Target, an anti-anti-sigma factor from Intrasporangiaceae: MHDFSVGLSTDRGVAHVRLAGELDLAASDLFEPVVGQVLWLGVPRVWVELDRLWFCDVAGVRQLVDAYQRWREHGLAVGLRGARSPVRQVFTLTGHGHLLGVPSTDL

Starting nanobody (VHH): QVQLVESGGRLVQTGGSLRLSCAASGDISRIILTGWFRQAPGKEREFVAAIRRRDDETYYADSVAGRFTISRDNAKNTVALQMNSLKPEDTAIYYCAALGFDASRRFYDYWGQGTQVTVSS

Co-folded model of the target and the binder:
């Protein structure tokens, strides 16, 4: 009944985490393991691709913020990109809109 | 609860090849990645390669991409690292490692004892 998928690939020191579908509380079984996998790969940079994510609620934002914080705490440069209007609005309303446009170590 | 035993480390010449093997035993049902890390004297342990249990997707450090190949054999309890075009910089203790994720949503790392690989000039 739940439509969510997550892909992980690496290329030249970058982990790409690709989200699709609906990110809500039920997605945690698929998403949370990827957080640990990224940490294991020893890459300096993570891009979270949100362009195929068409729904995100407050629980979904918390999962992404928690992942962002955990990766940052381990020294990874983390960026979230490609968010569409409905998802962007939930990030803004929850006070996390600043995470969607600016990678932390893009300079 | 998971034991990892490496084998295959030895002295080889620059340009040579070597195959490492890692046998896993115990409760392996929760393992999501198995792979290899290495540590040279005076350096921090670094990621080398990993293979994902559910779909055999592979990941490589940039320094070994194209030269090393990680695979699982038919038994599914053994992971191998084929190392080609070896360089003196590949000299290190190689550790088999596994990442687990349990029902309580905690990550666990399992480590082997290490096997020495020495690449002479």
């Amino acid at each position: 009944m739940h439509d969510f998928s997550v892909g992980l690939s690496t290329d030249r020191g970058v982990a790409h985490v690709r989200l699709a579908g609906e990110l809500d509380l039920a997605a945690s079984d698929l998403f949370e393991p990827v957080v640990g996998q990224v940490l294991w790969l020893g890459v300096p940079r993570v891009w979270v691709e949100l362009d195929r994510l068409w729904f995100c609620d407050v629980a979904g934002v918390r999962q992404l913020v928690d992942a962002y914080q955990r990766w940052r705490e381990h020294g990874l440069a983390v960026g979230l990109r490609g968010a569409r209007s409905p998802v962007r609005q939930v990030f803004t309303l929850t006070g996390h809109g600043h995470l969607l446009g600016v990678p932390s170590t893009d300079l | 609860q998971v034991q990892l035993v490496e084998s295959g480390g030895r002295l080889v010449q620059t340009g040579g090849s070597l195959r490492l093997s890692c046998a896993a035993s115990g409760d392996i049902s929760r393992i999501i990645l198995t792979g290899w890390f290495r540590q040279a004297p005076g350096k921090e342990r670094e990621f080398v390669a990993a293979i994902r249990r559910r779909d055999d997707e592979t990941y490589y450090a940039d320094s070994v991409a194209g030269r090393f190949t990680i695979s699982r054999d038919n038994a599914k309890n053994t992971v191998a690292l084929q190392m080609n075009s070896l360089k003196p910089e590949d000299t290190a203790i190689y550790y088999c490692a596994a990442l687990g994720f349990d029902a309580s949503r905690r990550f666990y790392d399992y480590w082997g004892q290490g096997t020495q690989v020495t690449v002479s000039s």

The target site comprised helical residues S28, D29, E32, P33, G36, Q37, W40, L41 and R70, strand residues L8 to T10, and loop residues R12 and G13. Target W40 was surrounded by binder L33, F37, A50, A97 and L99, and hydrogen-bonded to binder D109. Numbering is sequential along each chain, without an antibody scheme.

No affinity was measured; all structures and binding outcomes are computed predictions. The starting nanobody served as the first lead.

## Candidate 1

For L33M+Y59N, the predicted outcome was a large loss of affinity. Binder L33 (CDR1) had packed against target Q37 and W40, and Y59 (CDR2) against target L8 and L41. The variant could not be placed reliably. Losing the aromatic ring or the branched leucine may have been responsible, but their effects were not separable.

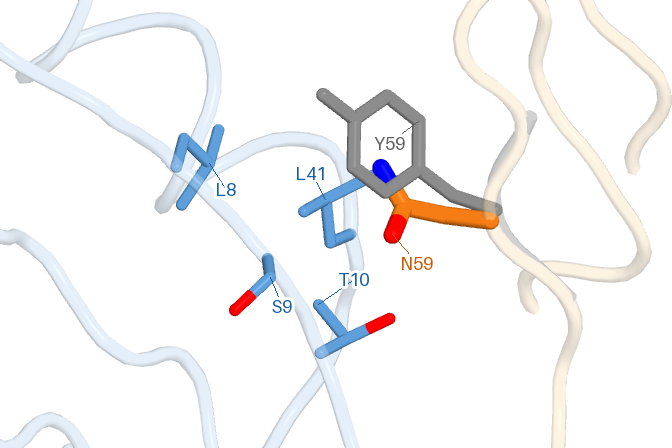
Y59N near target L8, S9, T10 and L41, with the variant laid onto the earlier pose (old side chain gray, new orange, target blue). Only one of the repeated predictions is pictured each time, with dashes for its possible hydrogen bonds; the description keeps to bonds found in a majority of the models.

## Candidate 2

For the F101Y+A103R variant, modelled affinity improved, and it became the current lead. In CDR3, Y101 kept the phenylalanine's packing against target E32 and P33, while position 103 made no persistent contact before or after. Added positive charge may have suited this acidic region, but the contacts did not explain the gain.

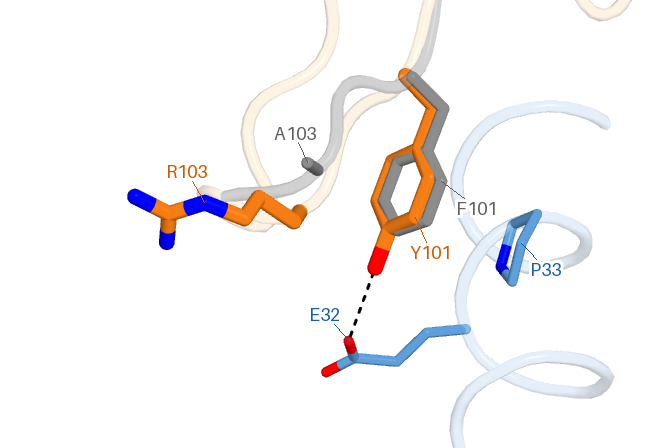
F101Y+A103R with target E32 and P33.

## Candidate 3

The predicted binding outlook for A97Y+A98W was strongly negative. In CDR3, A97 had rested against target W40, which A98 only grazed. No dependable pose emerged, suggesting too little room for this pair of aromatic rings.

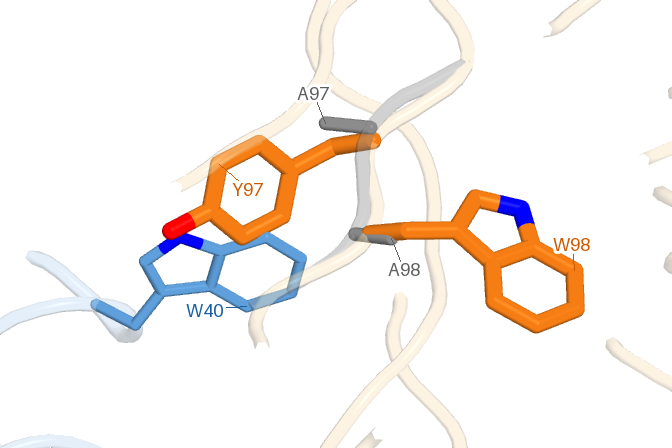
A97Y+A98W beside target W40, with the variant laid onto the earlier pose.

## Candidate 4

R54H was computed to improve affinity over the current lead and was carried forward. The CDR2 arginine had only brushed target V6, and the histidine made no lasting contact, leaving the gain unexplained.

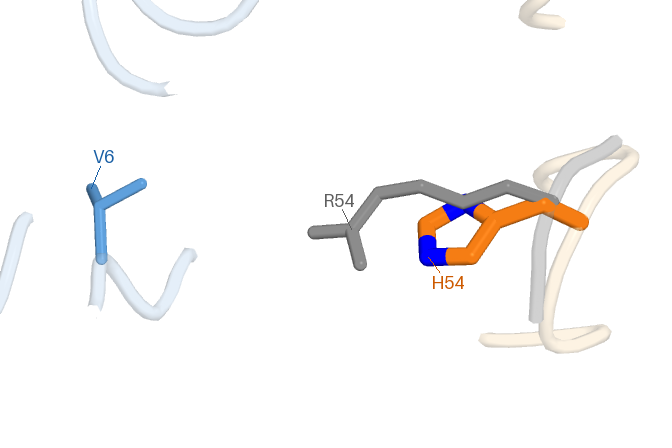
R54H near target V6.

## Candidate 5

Under L33A, predicted affinity went down sharply. Alanine removed most of the side chain that had lain against target Q37 and W40, and the binding pose became uncertain. This single mutation suggested that the leucine's nonpolar bulk helped seat CDR1 on the helix.

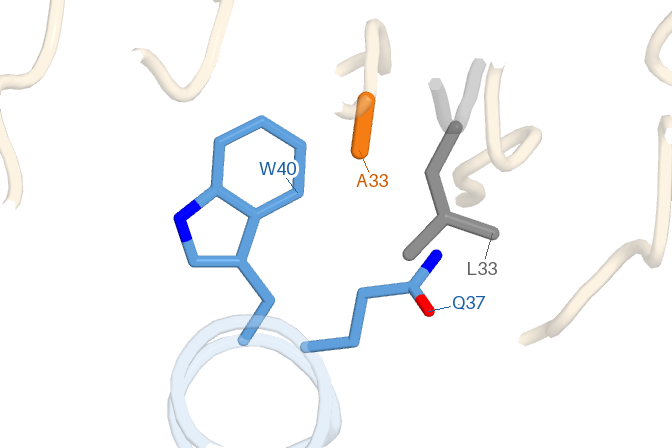
L33A with target Q37 and W40.

## Candidate 6

The computed outcome for G35K, relative to the current lead, was a large loss. Binder G35 in CDR1 had made marginal contact with target W40, and the lysine variant found no reliable pose. A long, charged side chain probably could not fit beside the indole ring.

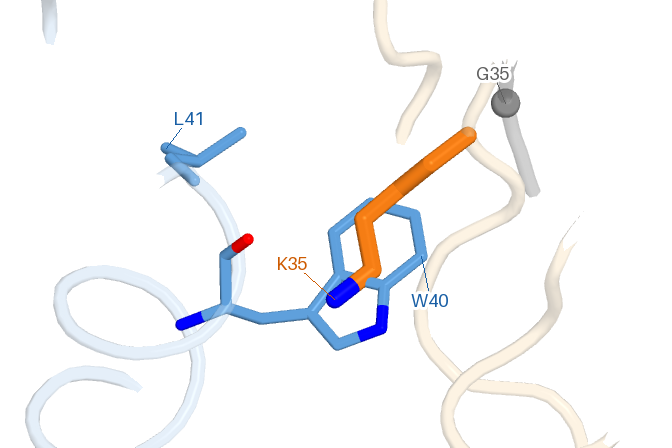
G35K near target W40 and L41, with the variant laid onto the earlier pose.

## Candidate 7

For R52K, the prediction was a large loss of affinity. R52 in CDR2 had hydrogen-bonded to target Q37, which lysine scarcely reached. Because the charge was preserved, the reach and bonding geometry of the guanidinium group probably mattered in this lead.

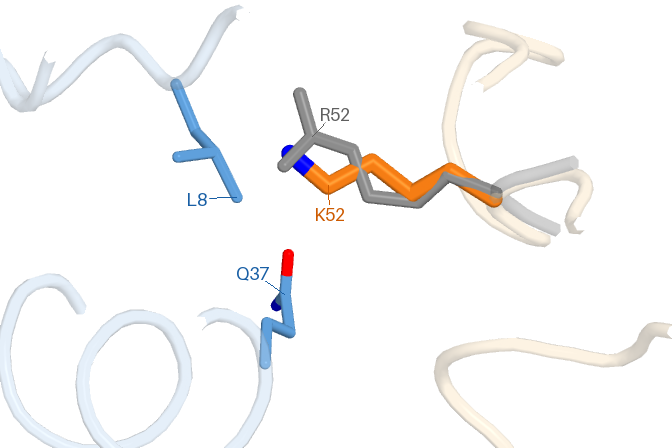
R52K with target L8 and Q37.

## Candidate 8

For the R52T+Y101W+R105T variant, expected affinity declined steeply. The threonines removed the binder R52 hydrogen bond to target Q37, along with the R105 hydrogen bond to target S28 and salt bridge to D29. Tryptophan enlarged the ring lying against target E32 and P33. The pose was unresolved, and no mutation could be singled out.

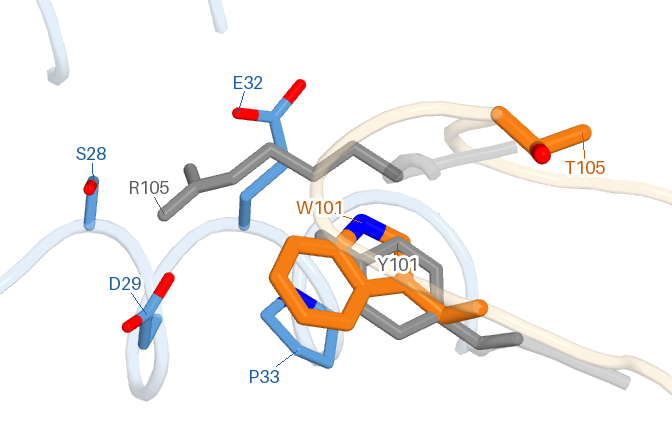
Y101W+R105T with target S28, D29, E32 and P33.

## Candidate 9

The modelled outlook for L99Q was strongly negative. L99 in CDR3 had packed against target Q37 and W40, whereas glutamine met G36 and W40 in a shifted pose. Binder I32 moved from target Q37 to P33, and framework D62 lost its contacts with target R12. A polar amide appeared to be a poor substitute for hydrocarbon beside the tryptophan.

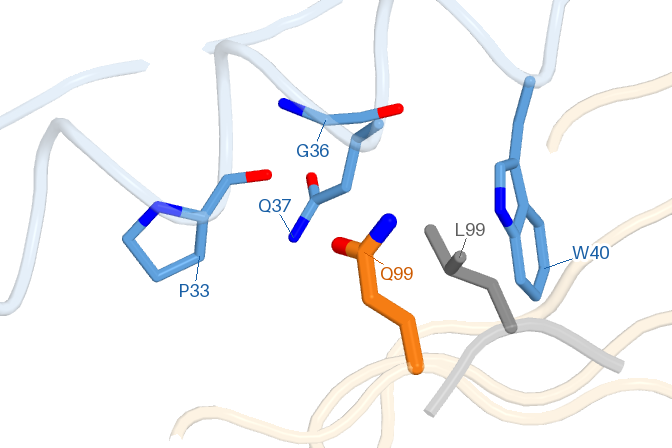
L99Q with target P33, G36, Q37 and W40.

## Candidate 10

Y59G brought a large predicted decline from the current lead. The tyrosine had packed against target L8 and L41 and hydrogen-bonded to the L8 backbone; glycine merely grazed target Q37. The pose shifted, breaking the hydrogen bonds from binder R52 to target Q37 and from binder D62 to the target R12 backbone. Y59 therefore seemed to anchor the nanobody across strand and helix, consistent with candidate 1.

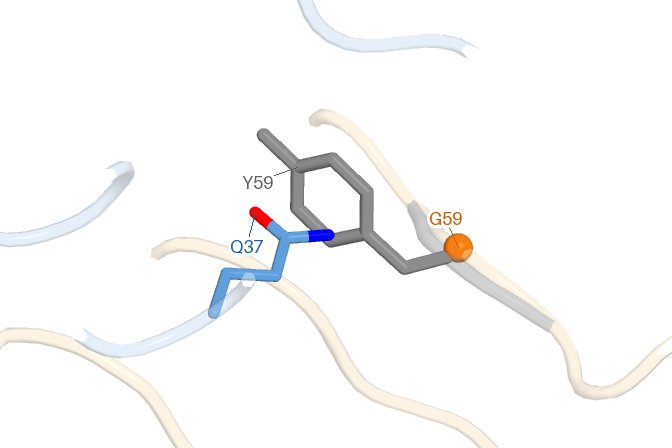
Y59G near target Q37, with the old binder laid onto the new pose.

## Candidate 11

Under Y101F+R105K+F107L, computed affinity fell substantially. Binder F101 kept target P33 but lost E32, K105 held neither of the arginine's links to target S28 and D29, and L107 kept target G36 but lost P33. The CDR3 contact thinned at every mutated position, so the loss could not be assigned to just one.

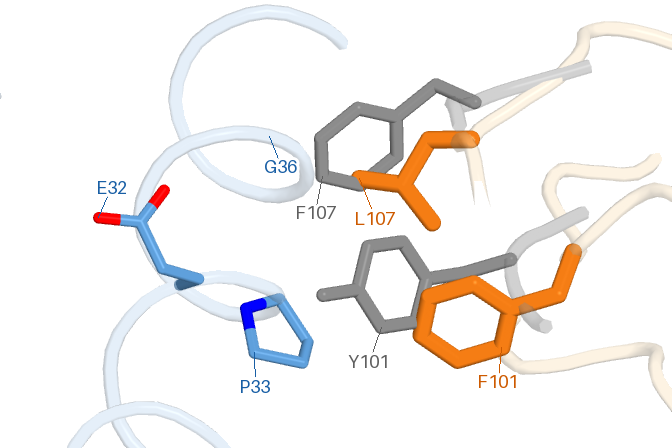
Y101F+F107L with target E32, P33 and G36.

## Candidate 12

The predicted outcome for T34L+L99F+F107D was a gain, making this the current lead. Binder position 34 remained at the fringe of target W40. F99 extended the leucine's packing on target Q37 and W40 to G36, while D107 exchanged packing on target P33 and G36 for a salt bridge with R70.

Elsewhere in CDR3, Y101 gained a hydrogen bond and R106 a salt bridge to target E32, and R103 reached target D29. Binder I32 and R52 lost their hold on target Q37, as did A50 on W40, so the R52 hydrogen bond was evidently dispensable here. Broader nonpolar coverage and charge pairing plausibly outweighed these losses.

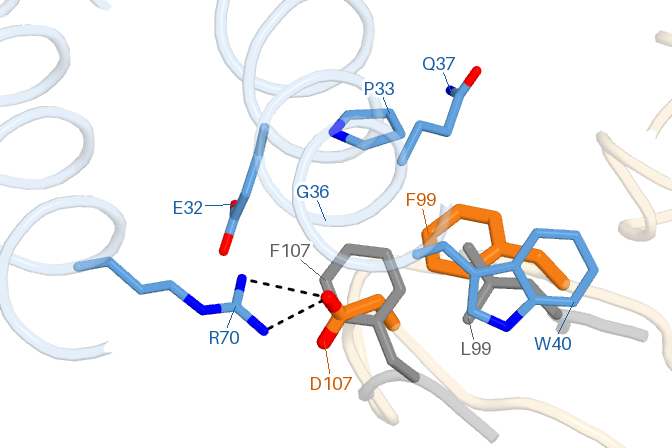
L99F+F107D with target E32, P33, G36, Q37, W40 and R70.

## Candidate 13

For L33W+D107S, the predicted outcome was a large loss of affinity. Binder W33 retained packing against target Q37 and W40 and added a hydrogen bond to Q37, but S107 gave up the salt bridge to target R70. Binder Y59, D62 and Y101 also lost interactions with target L8, R12 and E32, respectively. Either the bulkier ring or the missing charge could have unsettled the interface.

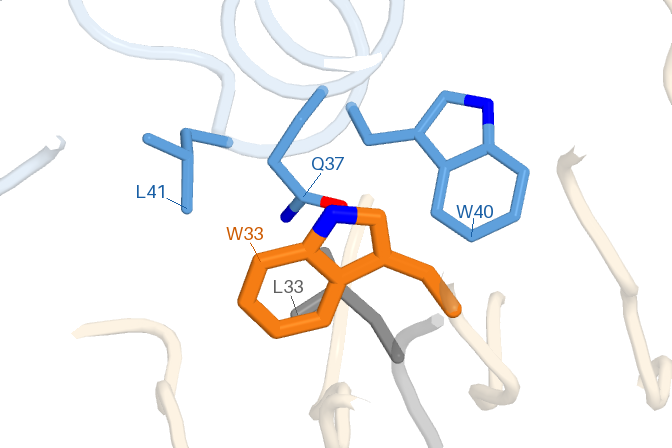
L33W with target Q37, W40 and L41.

## Candidate 14

For the I32L+F99L+D107F variant, modelled affinity declined. Binder L32 packed more firmly against target P33 and Q37, L99 lost target G36, and F107 traded the R70 salt bridge for packing on target P33 and G36. Earlier contacts of binder A50, R52 and R105 returned, but the R103 and R106 salt bridges to target D29 and E32 disappeared. The older arrangement thus appeared less favorable.

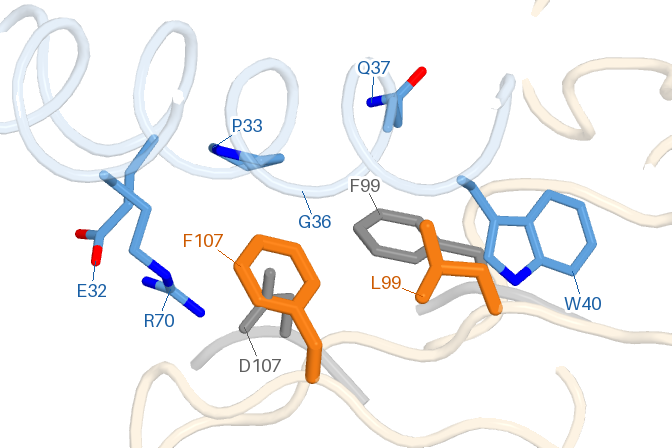
F99L+D107F with target E32, P33, G36, Q37, W40 and R70.

## Candidate 15

The computed outlook for E57M+R103H+D107Q was strongly negative. M57 in CDR2 packed against target S9, which glutamate had only skimmed. However, H103 lost the arginine's hydrogen bond to target S28 and salt bridge to D29, and Q107 reduced the target R70 salt bridge to a hydrogen bond. Binder R106 and D109 also lost their bonds to target E32 and W40. Weaker charge pairing was a likely cause, although the mutations were not separated.

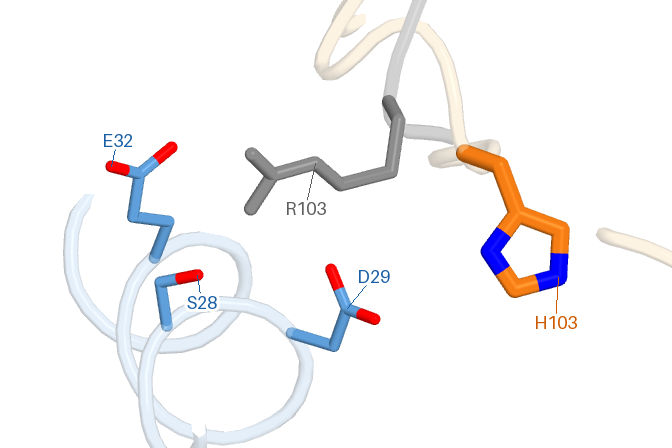
R103H with target S28, D29 and E32.

## Candidate 16

D107F gave a predicted decline from the current lead. Phenylalanine packed against target E32, V35, G36 and R70 but could not form the salt bridge. Binder I32 regained target Q37, while Y101 lost its hydrogen bond to target E32 and R103 its packing on D29. This isolated reversal supported aspartate at 107, suggesting that pairing with R70 was worth more than broader packing.

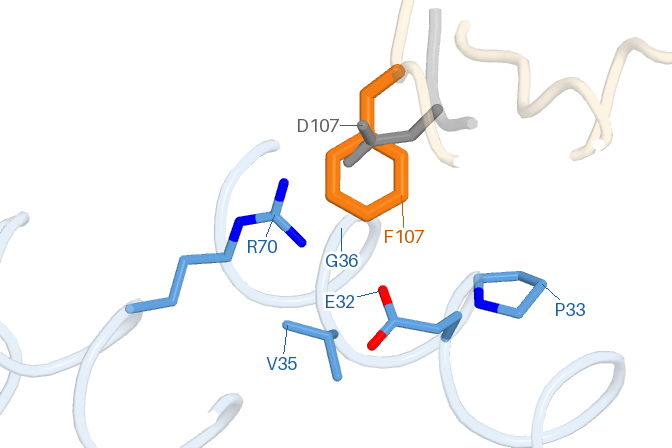
D107F with target E32, P33, V35, G36 and R70.

## Final design and target preferences

Candidate 12 was the best design overall: QVQLVESGGRLVQTGGSLRLSCAASGDISRIILLGWFRQAPGKEREFVAAIRRHDDETYYADSVAGRFTISRDNAKNTVALQMNSLKPEDTAIYYCAAFGYDRSRRDYDYWGQGTQVTVSS

It carried T34L+R54H+L99F+F101Y+A103R+F107D, had a confidently modelled interface, and was predicted to bind far better than the starting nanobody.

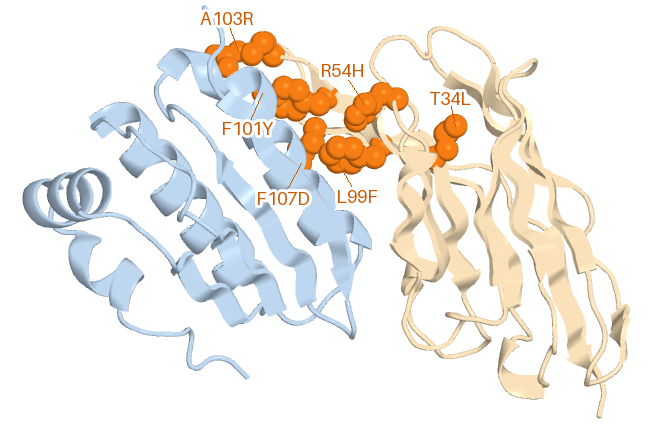
The final complex, with the target pale blue, the binder pale orange and side chains differing from the start as orange spheres.

The predictions favored a close-fitting nonpolar pocket for target W40, formed by binder L33, F37, A97 and F99, with D109 supplying a hydrogen bond. They also favored tyrosine at binder 59, spanning target L8 to T10 and L41, alongside framework F47 on L41 and D62 on R12. Around this core, the preferred CDR3 matched the target's charges: R103 and R106 faced target D29 and E32, D107 faced target R70, and Y101 lay over target E32 and P33.

The predictions disfavored truncating binder L33 or Y59, placing a polar amide at 99, and adding bulk at 35 or at 97 and 98 together. Replacing R52 with lysine was costly while it bonded to target Q37. Every candidate that removed the charge of binder D107 was predicted to bind less well, even when it gained packing or hydrogen bonds.